# Minibinder mutations at the surface of Mycobacterium LppJ

The target was LppJ, a Mycobacterium lipoprotein, possibly represented here by a single domain.

Target sequence: MFPHRHDSGHSANPLSDEQAEAQVVDAAKQISQLVSLPDVYGGFAFQSCNDQGVPPYRGAVEMSFRLPLDDRKGYPAEVDPDAFFDQIAATMVAHGWADGPPPGLHPNGRVINSNGVMAIMSWGPSPGWSRIQLYGECRNLTDHRGDGKTSWKKITDQLHKG

Starting 75-residue minibinder: YTREEVEAIFAEVEEAIRKYPGRLEHEFSFLRLMFDQVVEDARSGSMSEEKAKRLYDEAYVAAESILREILEANQ

Computed backbone of the complex, before any changes:
Amino acid sequence: MFPHRHDSGHSANPLSDEQAEAQVVDAAKQISQLVSLPDVYGGFAFQSCNDQGVPPYRGAVEMSFRLPLDDRKGYPAEVDPDAFFDQIAATMVAHGWADGPPPGLHPNGRVINSNGVMAIMSWGPSPGWSRIQLYGECRNLTDHRGDGKTSWKKITDQLHKG
Amino acid sequence: YTREEVEAIFAEVEEAIRKYPGRLEHEFSFLRLMFDQVVEDARSGSMSEEKAKRLYDEAYVAAESILREILEANQ
């Protein structure tokens, strides 16, 4: 079996910090504009693409939100989170995303991808919470080990519909 | 749960992360970011006390889940 990775000389130019951030934050905003995510909280961080914590980095976004259909919490009757994830996926596929993970990847959760961004929908650590994790391309070459940018930066205000 | 009780379980998670570092540290730091925002919104009046109390309960349960996962992974 051959790896699907390309030589760096043939693939793509590096992404600046701003470009790597925009890649995933713009994708998260698209999702939040097309899908109502109740009580959403969001964060952005650079994430090293390796176990050593060194370049290259990718942008990462996490959105946490509450399920919209829990009657005990002011929503209609309880909804299956997996069915809600399927609705999100169908909406985004209708707007140009591809269903499923990129070839060769098998993350846990409901997965869609678009333009180098993989979005993974799964249950959160608390009952009633779910999350969408977005990961960009490993094309940011800035060394972030000392600049604090691998810690979450709040982006919640950018995720409100409207 | 009270804000103080949430901070207490957060301290337990932080101790566990210090003993067993790993990727759950990053998940916990997101929970801390979310909780700090809830505290600020409640203090500023942007969020009702009732909603804040519910979110404190949920933050507590999330922290317990993370703590349990750390401890189970290192049995």

The site lay mostly on target strands carrying Tyr41, Gly42, Glu62, Ser64, Arg66, Trp129 and Arg131, together with loops containing Asp39, Pro125 and Trp152. The binder faced it with its second and third helices. All structures and outcomes here came from computation, and no affinity was measured. Each variant was compared with the working design, the best one up to that point.

## 1. H26T+F30H

In the binder's second helix, His26 packed against target Trp152 and hydrogen-bonded to it and Thr150, while Phe30 covered target Gly42, Glu62, Ser64 and Trp152. Changing both was predicted to be severely damaging. No reliable pose emerged, possibly because two contacts around Trp152 were disturbed at once.

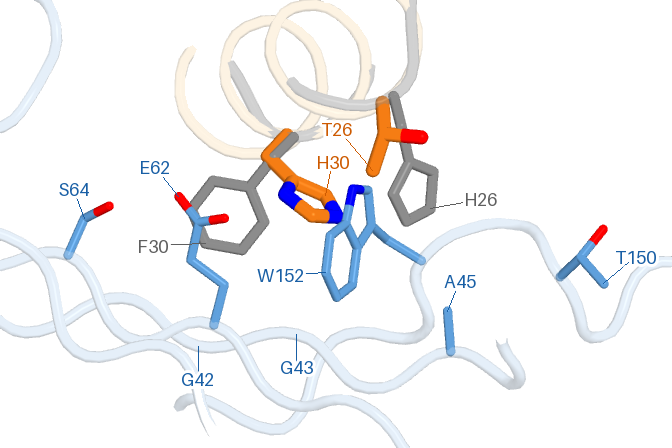
H26T+F30H is overlaid on the earlier pose near target Gly42, Thr150 and Trp152, with old side chains gray, new ones orange and target residues blue. Throughout, dashed lines are the polar contacts of just the one model drawn; only those that persist from model to model count as bonds in the text.

## 2. M34G

Binder Met34, also in the second helix, rested against target Tyr41 and Trp129. Glycine was computed to be unfavorable, and the binder's placement became uncertain. Removing the side chain probably left these aromatic rings uncovered and may have loosened the helix.

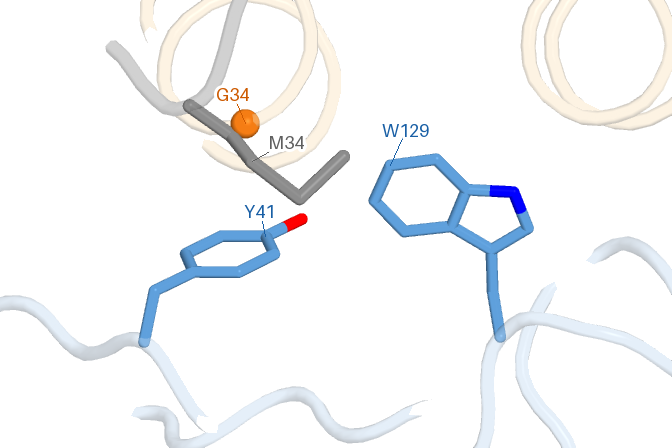
M34G is shown with target Tyr41 and Trp129.

## 3. H26R+M34Q

This variant replaced binder His26, beside target Trp152, and Met34, against target Tyr41 and Trp129. The pair was predicted to be highly damaging and gave no dependable model of the complex. Polar glutamine may suit the aromatic patch poorly, although arginine could equally have been responsible.

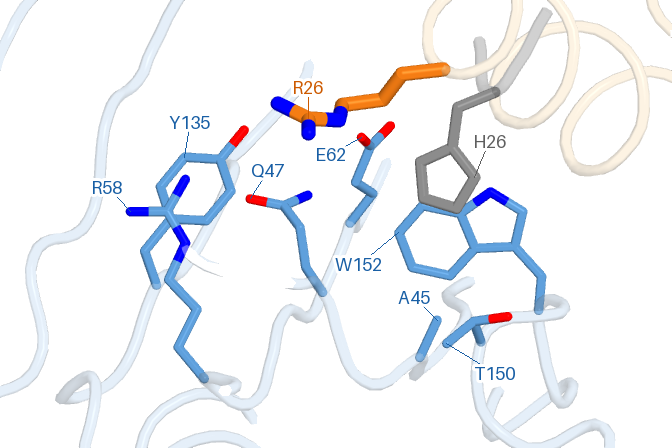
H26R is shown near target Ala45, Gln47, Thr150 and Trp152.

## 4. S29G

Binder Ser29 formed a hydrogen bond from the second helix to target Trp152. Its replacement was predicted to be advantageous, and S29G entered the working design. Gly29 only grazed Trp152, so the hydrogen bond appeared dispensable, but the contacts did not explain the gain.

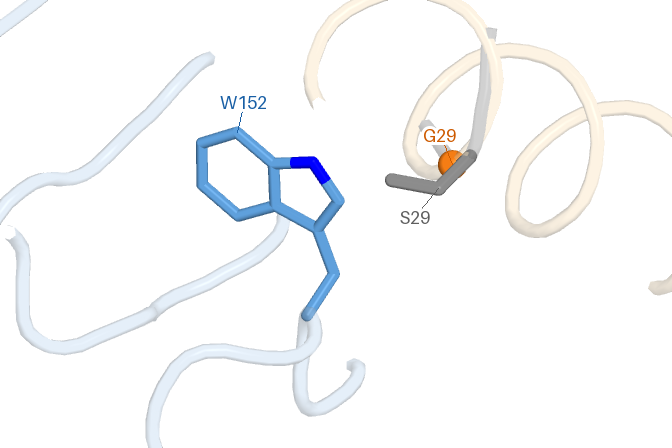
S29G is shown beside target Trp152.

## 5. L33E

One helical turn further along, binder Leu33 lay against target Trp152 and Lys154. Glutamate was computed to be strongly unfavorable, with no trustworthy pose. Despite the nearby positive charge, this position seemed to need nonpolar contact with the tryptophan ring and the lysine's hydrocarbon stem.

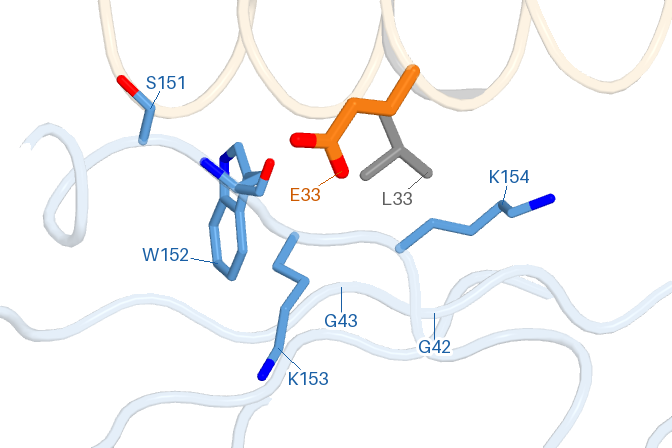
L33E is overlaid on the earlier pose near target Trp152, Lys153 and Lys154.

## 6. F30D+M47W

Binder Phe30 spanned the target strands and Trp152, whereas Met47, in a binder loop, only brushed target Tyr41. Together these mutations were predicted to be very damaging, and the binder could not be placed with confidence. Aspartate would remove a broad nonpolar surface and put a negative charge near target Glu62, though the tryptophan's effect was not separated.

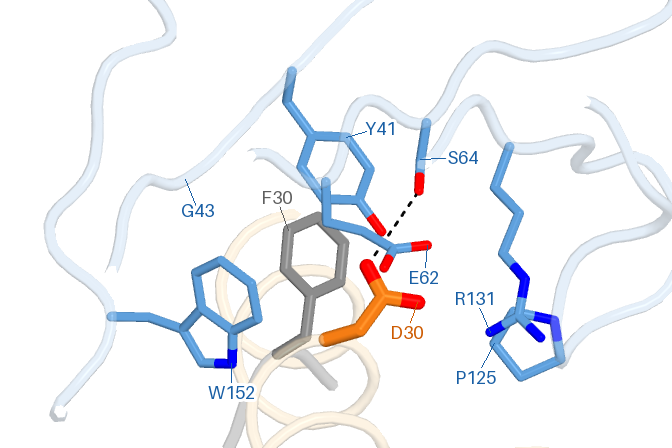
F30D is shown near target Glu62, Ser64, Arg131 and Trp152.

## 7. F30M+K51R

The Phe30 ring on the target strands was replaced along with binder Lys51, a third-helix residue salt-bridged to target Asp39. The result was computed to be strongly unfavorable. Arg51 kept the bridge. Met30 retained target Gly42, Glu62 and Trp152 and reached Tyr41 but lost Ser64, while binder Gln37 stopped packing on Tyr41. Flexible methionine may have substituted poorly for a flat ring, but neither mutation was tested alone.

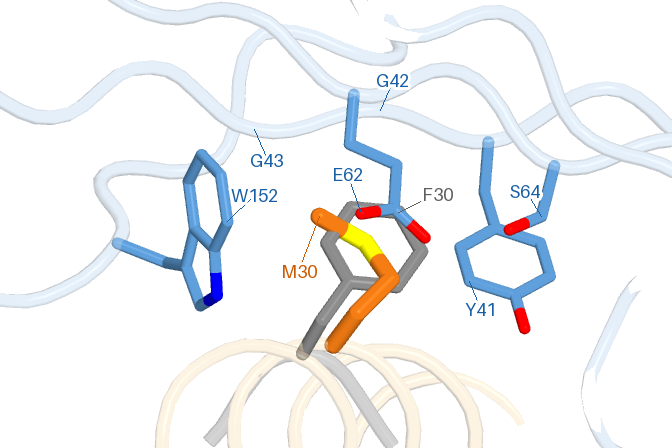
F30M is shown with target Tyr41, Gly42, Glu62, Ser64 and Trp152.

## 8. L33R+E58A

Binder Leu33 packed on target Trp152 and Lys154. Glu58, in the third helix, formed a salt bridge with target Arg66 and hydrogen bonds with Ser126 and Trp129. Mutating both was predicted to be severely damaging and left the pose unresolved. Either a positive charge beside Lys154 or removal of the salt bridge could have contributed.

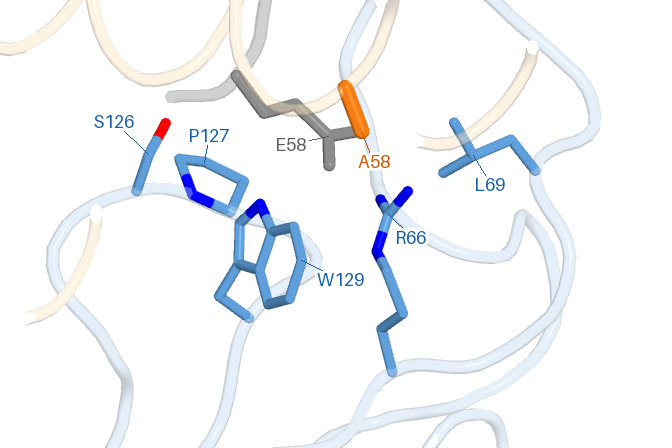
E58A is shown near target Arg66, Ser126 and Trp129.

## 9. S48T+R54N

Binder loop residue Ser48 had no persistent target contact. Third-helix Arg54 sat near the like-charged target Arg66, packing on Gly74 and hydrogen-bonding to its backbone. The mutations were predicted to be tolerated, with essentially no change, and were not retained. Thr48 also lacked steady contacts, and Asn54 only skimmed target Arg66 and Arg72. Reduced repulsion may have offset the lost Gly74 contacts.

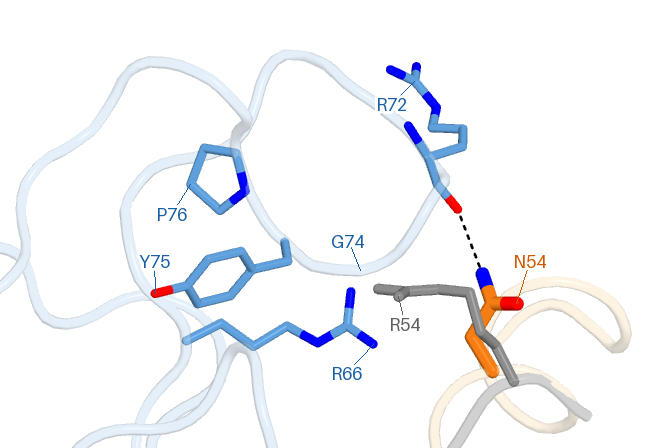
R54N is shown near target Arg66, Arg72 and Gly74.

## 10. M34V

Binder Met34, lying against target Tyr41 and Trp129, became valine. This was computed to be neutral, and methionine stayed in the working design. Val34 still packed on both rings, suggesting that a smaller hydrophobic side chain could maintain the contact.

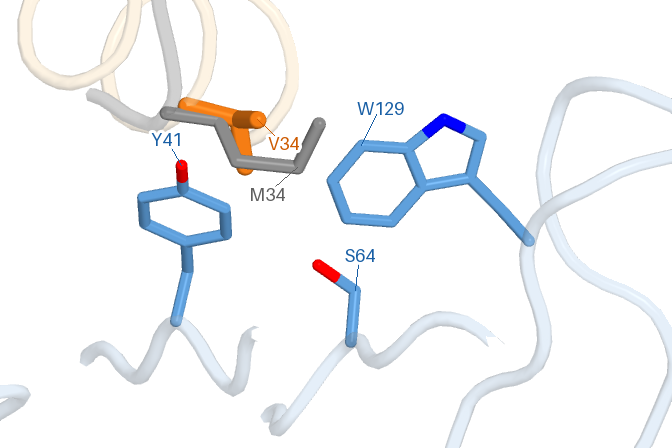
M34V is shown with target Tyr41, Ser64 and Trp129.

## 11. H26W+Q37E

Binder His26 packed on target Trp152 and made a backbone hydrogen bond to it. Gln37, further along the same helix, touched target Tyr41 and hydrogen-bonded to Lys154. The combination was computed to be favorable, and both mutations were carried forward.

Trp26 kept the Trp152 interactions and extended onto target Ala45, Gln47 and Ala60. Glu37 packed on target Tyr41, Lys154 and Thr156, hydrogen-bonding to the threonine, and binder Leu33 gained target Lys153. The larger ring plausibly covered more strand surface while the acid suited its lysine-rich surroundings, but their contributions could not be separated.

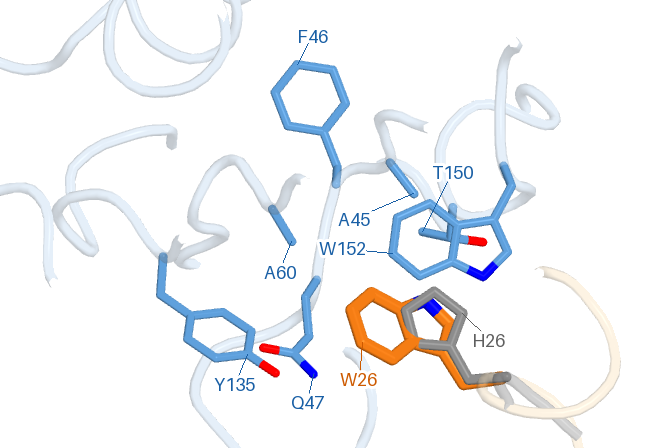
H26W is shown with target Ala45, Gln47, Ala60 and Trp152.

## 12. L33N

Binder Leu33 now contacted target Trp152, Lys153 and Lys154. Asparagine was predicted to be highly damaging, yielding no credible pose. Because it is uncharged and close to leucine in size, the result pointed to lost hydrophobic packing, as with glutamate.

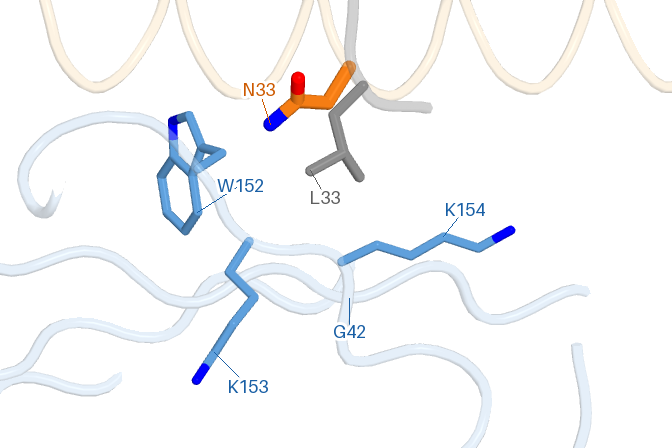
L33N is shown near target Trp152, Lys153 and Lys154.

## 13. F30M+E58Q

Binder Phe30 covered target Gly42, Gly43, Glu62, Ser64 and Trp152, while Glu58 paired with target Arg66 and bonded to Ser126 and Trp129. This variant was computed to be unfavorable. Met30 again lost Ser64. Gln58 still packed on Trp129 but exchanged the earlier polar interactions for hydrogen bonds to Arg66 and the backbone of target Pro127. Reduced packing, the missing charge pair or both may have mattered.

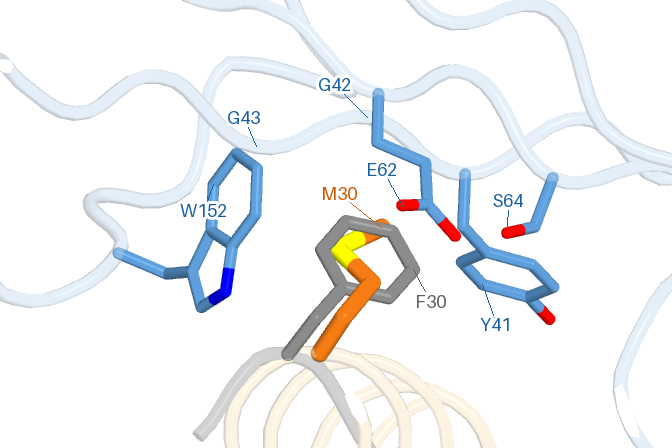
F30M is shown with target Gly42, Gly43, Glu62, Ser64 and Trp152.

## 14. W26G+E37D

Binder Trp26 lay across target Ala45, Gln47, Ala60 and Trp152, and Glu37 reached target Tyr41, Lys154 and Thr156. Shortening both was predicted to be strongly damaging. Gly26 kept only the backbone hydrogen bond, and Asp37 lost Thr156 while gaining a salt bridge to Lys154. The new charge pair apparently could not compensate for the contacts surrendered at both positions.

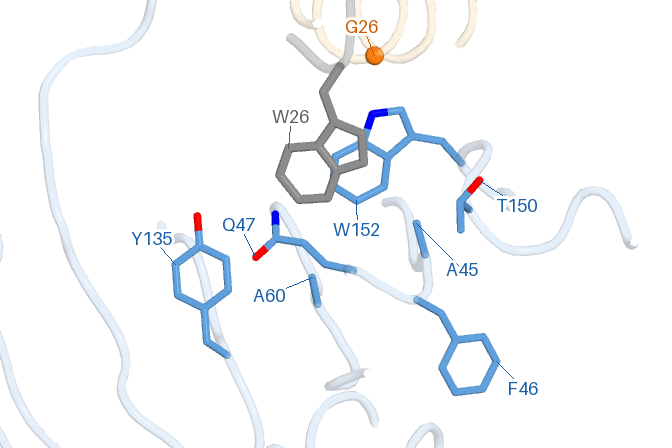
W26G is shown with target Ala45, Gln47, Ala60 and Trp152.

## 15. F30K

Here binder Phe30, over the target's strand glycines and beside Glu62 and Trp152, was mutated alone. Lysine was computed to be very unfavorable, and no convincing pose was obtained. Although it might have paired with Glu62, the exposed glycine surface probably suited a flat, nonpolar ring much better.

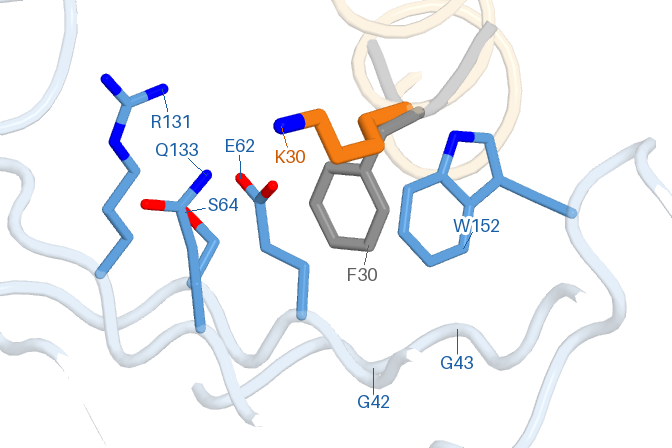
F30K is overlaid on the earlier pose near target Gly42, Gly43, Glu62 and Trp152.

## 16. M34F

Phenylalanine replaced binder Met34 against target Tyr41 and Trp129. The mutation was predicted to be advantageous and joined the working design. Phe34 retained both rings and added target Arg66. Considered alongside glycine and valine, this suggested that hydrophobic contact maintained the patch and an aromatic ring filled it better.

Neighboring contacts also shifted. Binder Leu31 gained target Trp129, Val61 gained target Ser126, and Leu55 moved from Trp129 to Arg66. Binder Leu33 lost its packing on target Trp152, and Glu58 lost its hydrogen bond to Trp129.

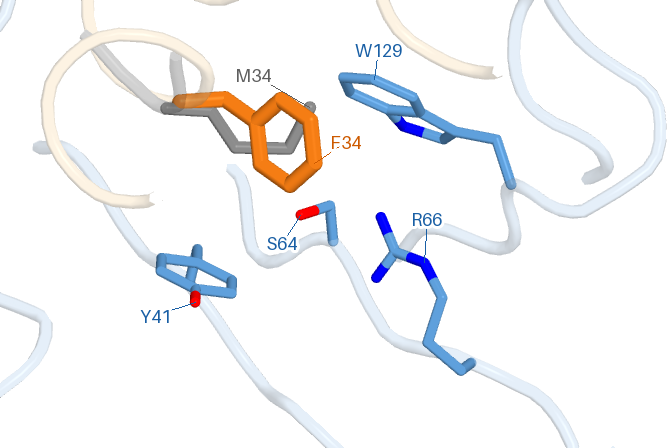
M34F is shown with target Tyr41, Arg66 and Trp129.

## 17. M47I+S65R

Binder Met47 in the loop and Ser65 in the third helix made only glancing contact with target Tyr41 and Pro125, respectively. Their joint replacement was computed to be favorable, and both mutations were kept. Ile47 remained marginal, whereas Arg65 packed on Pro125, presumably through its longer hydrocarbon stem. Binder Leu33 regained target Trp152, and Leu55 reached target Tyr41. The added packing may explain the gain, although neither mutation was isolated.

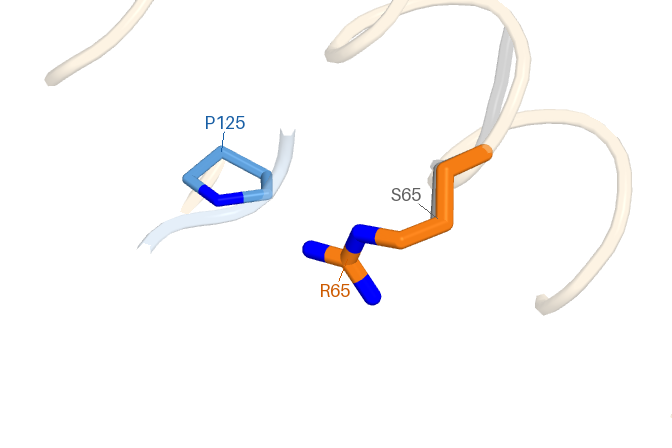
S65R is shown beside target Pro125.

## The resulting design and the target's preferences

The best design overall carried H26W+S29G+M34F+Q37E+M47I+S65R. It was predicted to be far better than the starting design, with a confidently modelled interface.

Final sequence: YTREEVEAIFAEVEEAIRKYPGRLEWEFGFLRLFFDEVVEDARSGSISEEKAKRLYDEAYVAAERILREILEANQ

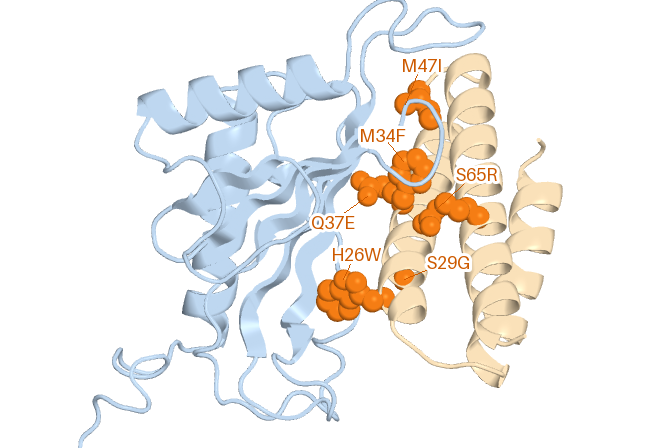
The final complex is shown with the target pale blue, the binder pale orange and side chains differing from the start as orange spheres.

The predictions favored a hydrophobic face on the binder's second helix: Phe30 over the target's strand glycines, Leu33 against target Trp152 through Lys154, and Phe34 against target Tyr41, Arg66 and Trp129. Trp26 and Glu37, favored as a pair, extended this face toward target Ala45 and Thr156. Glycine was preferred to serine at binder position 29.

Around this core, the model retained salt bridges from binder Glu27, Lys51 and Glu58 to target Arg131, Asp39 and Arg66, respectively, although none was tested alone. Binder Arg65, favored together with Ile47, added packing at target Pro125, while positions 48 and 54 tolerated a joint change.

The predictions argued against charge or polarity at binder positions 30 and 33, even beside an oppositely charged target residue, and against removing the side chain at 34. Paired mutations also cautioned against methionine at 30, neutralizing Glu58, and shortening positions 26 and 37 together.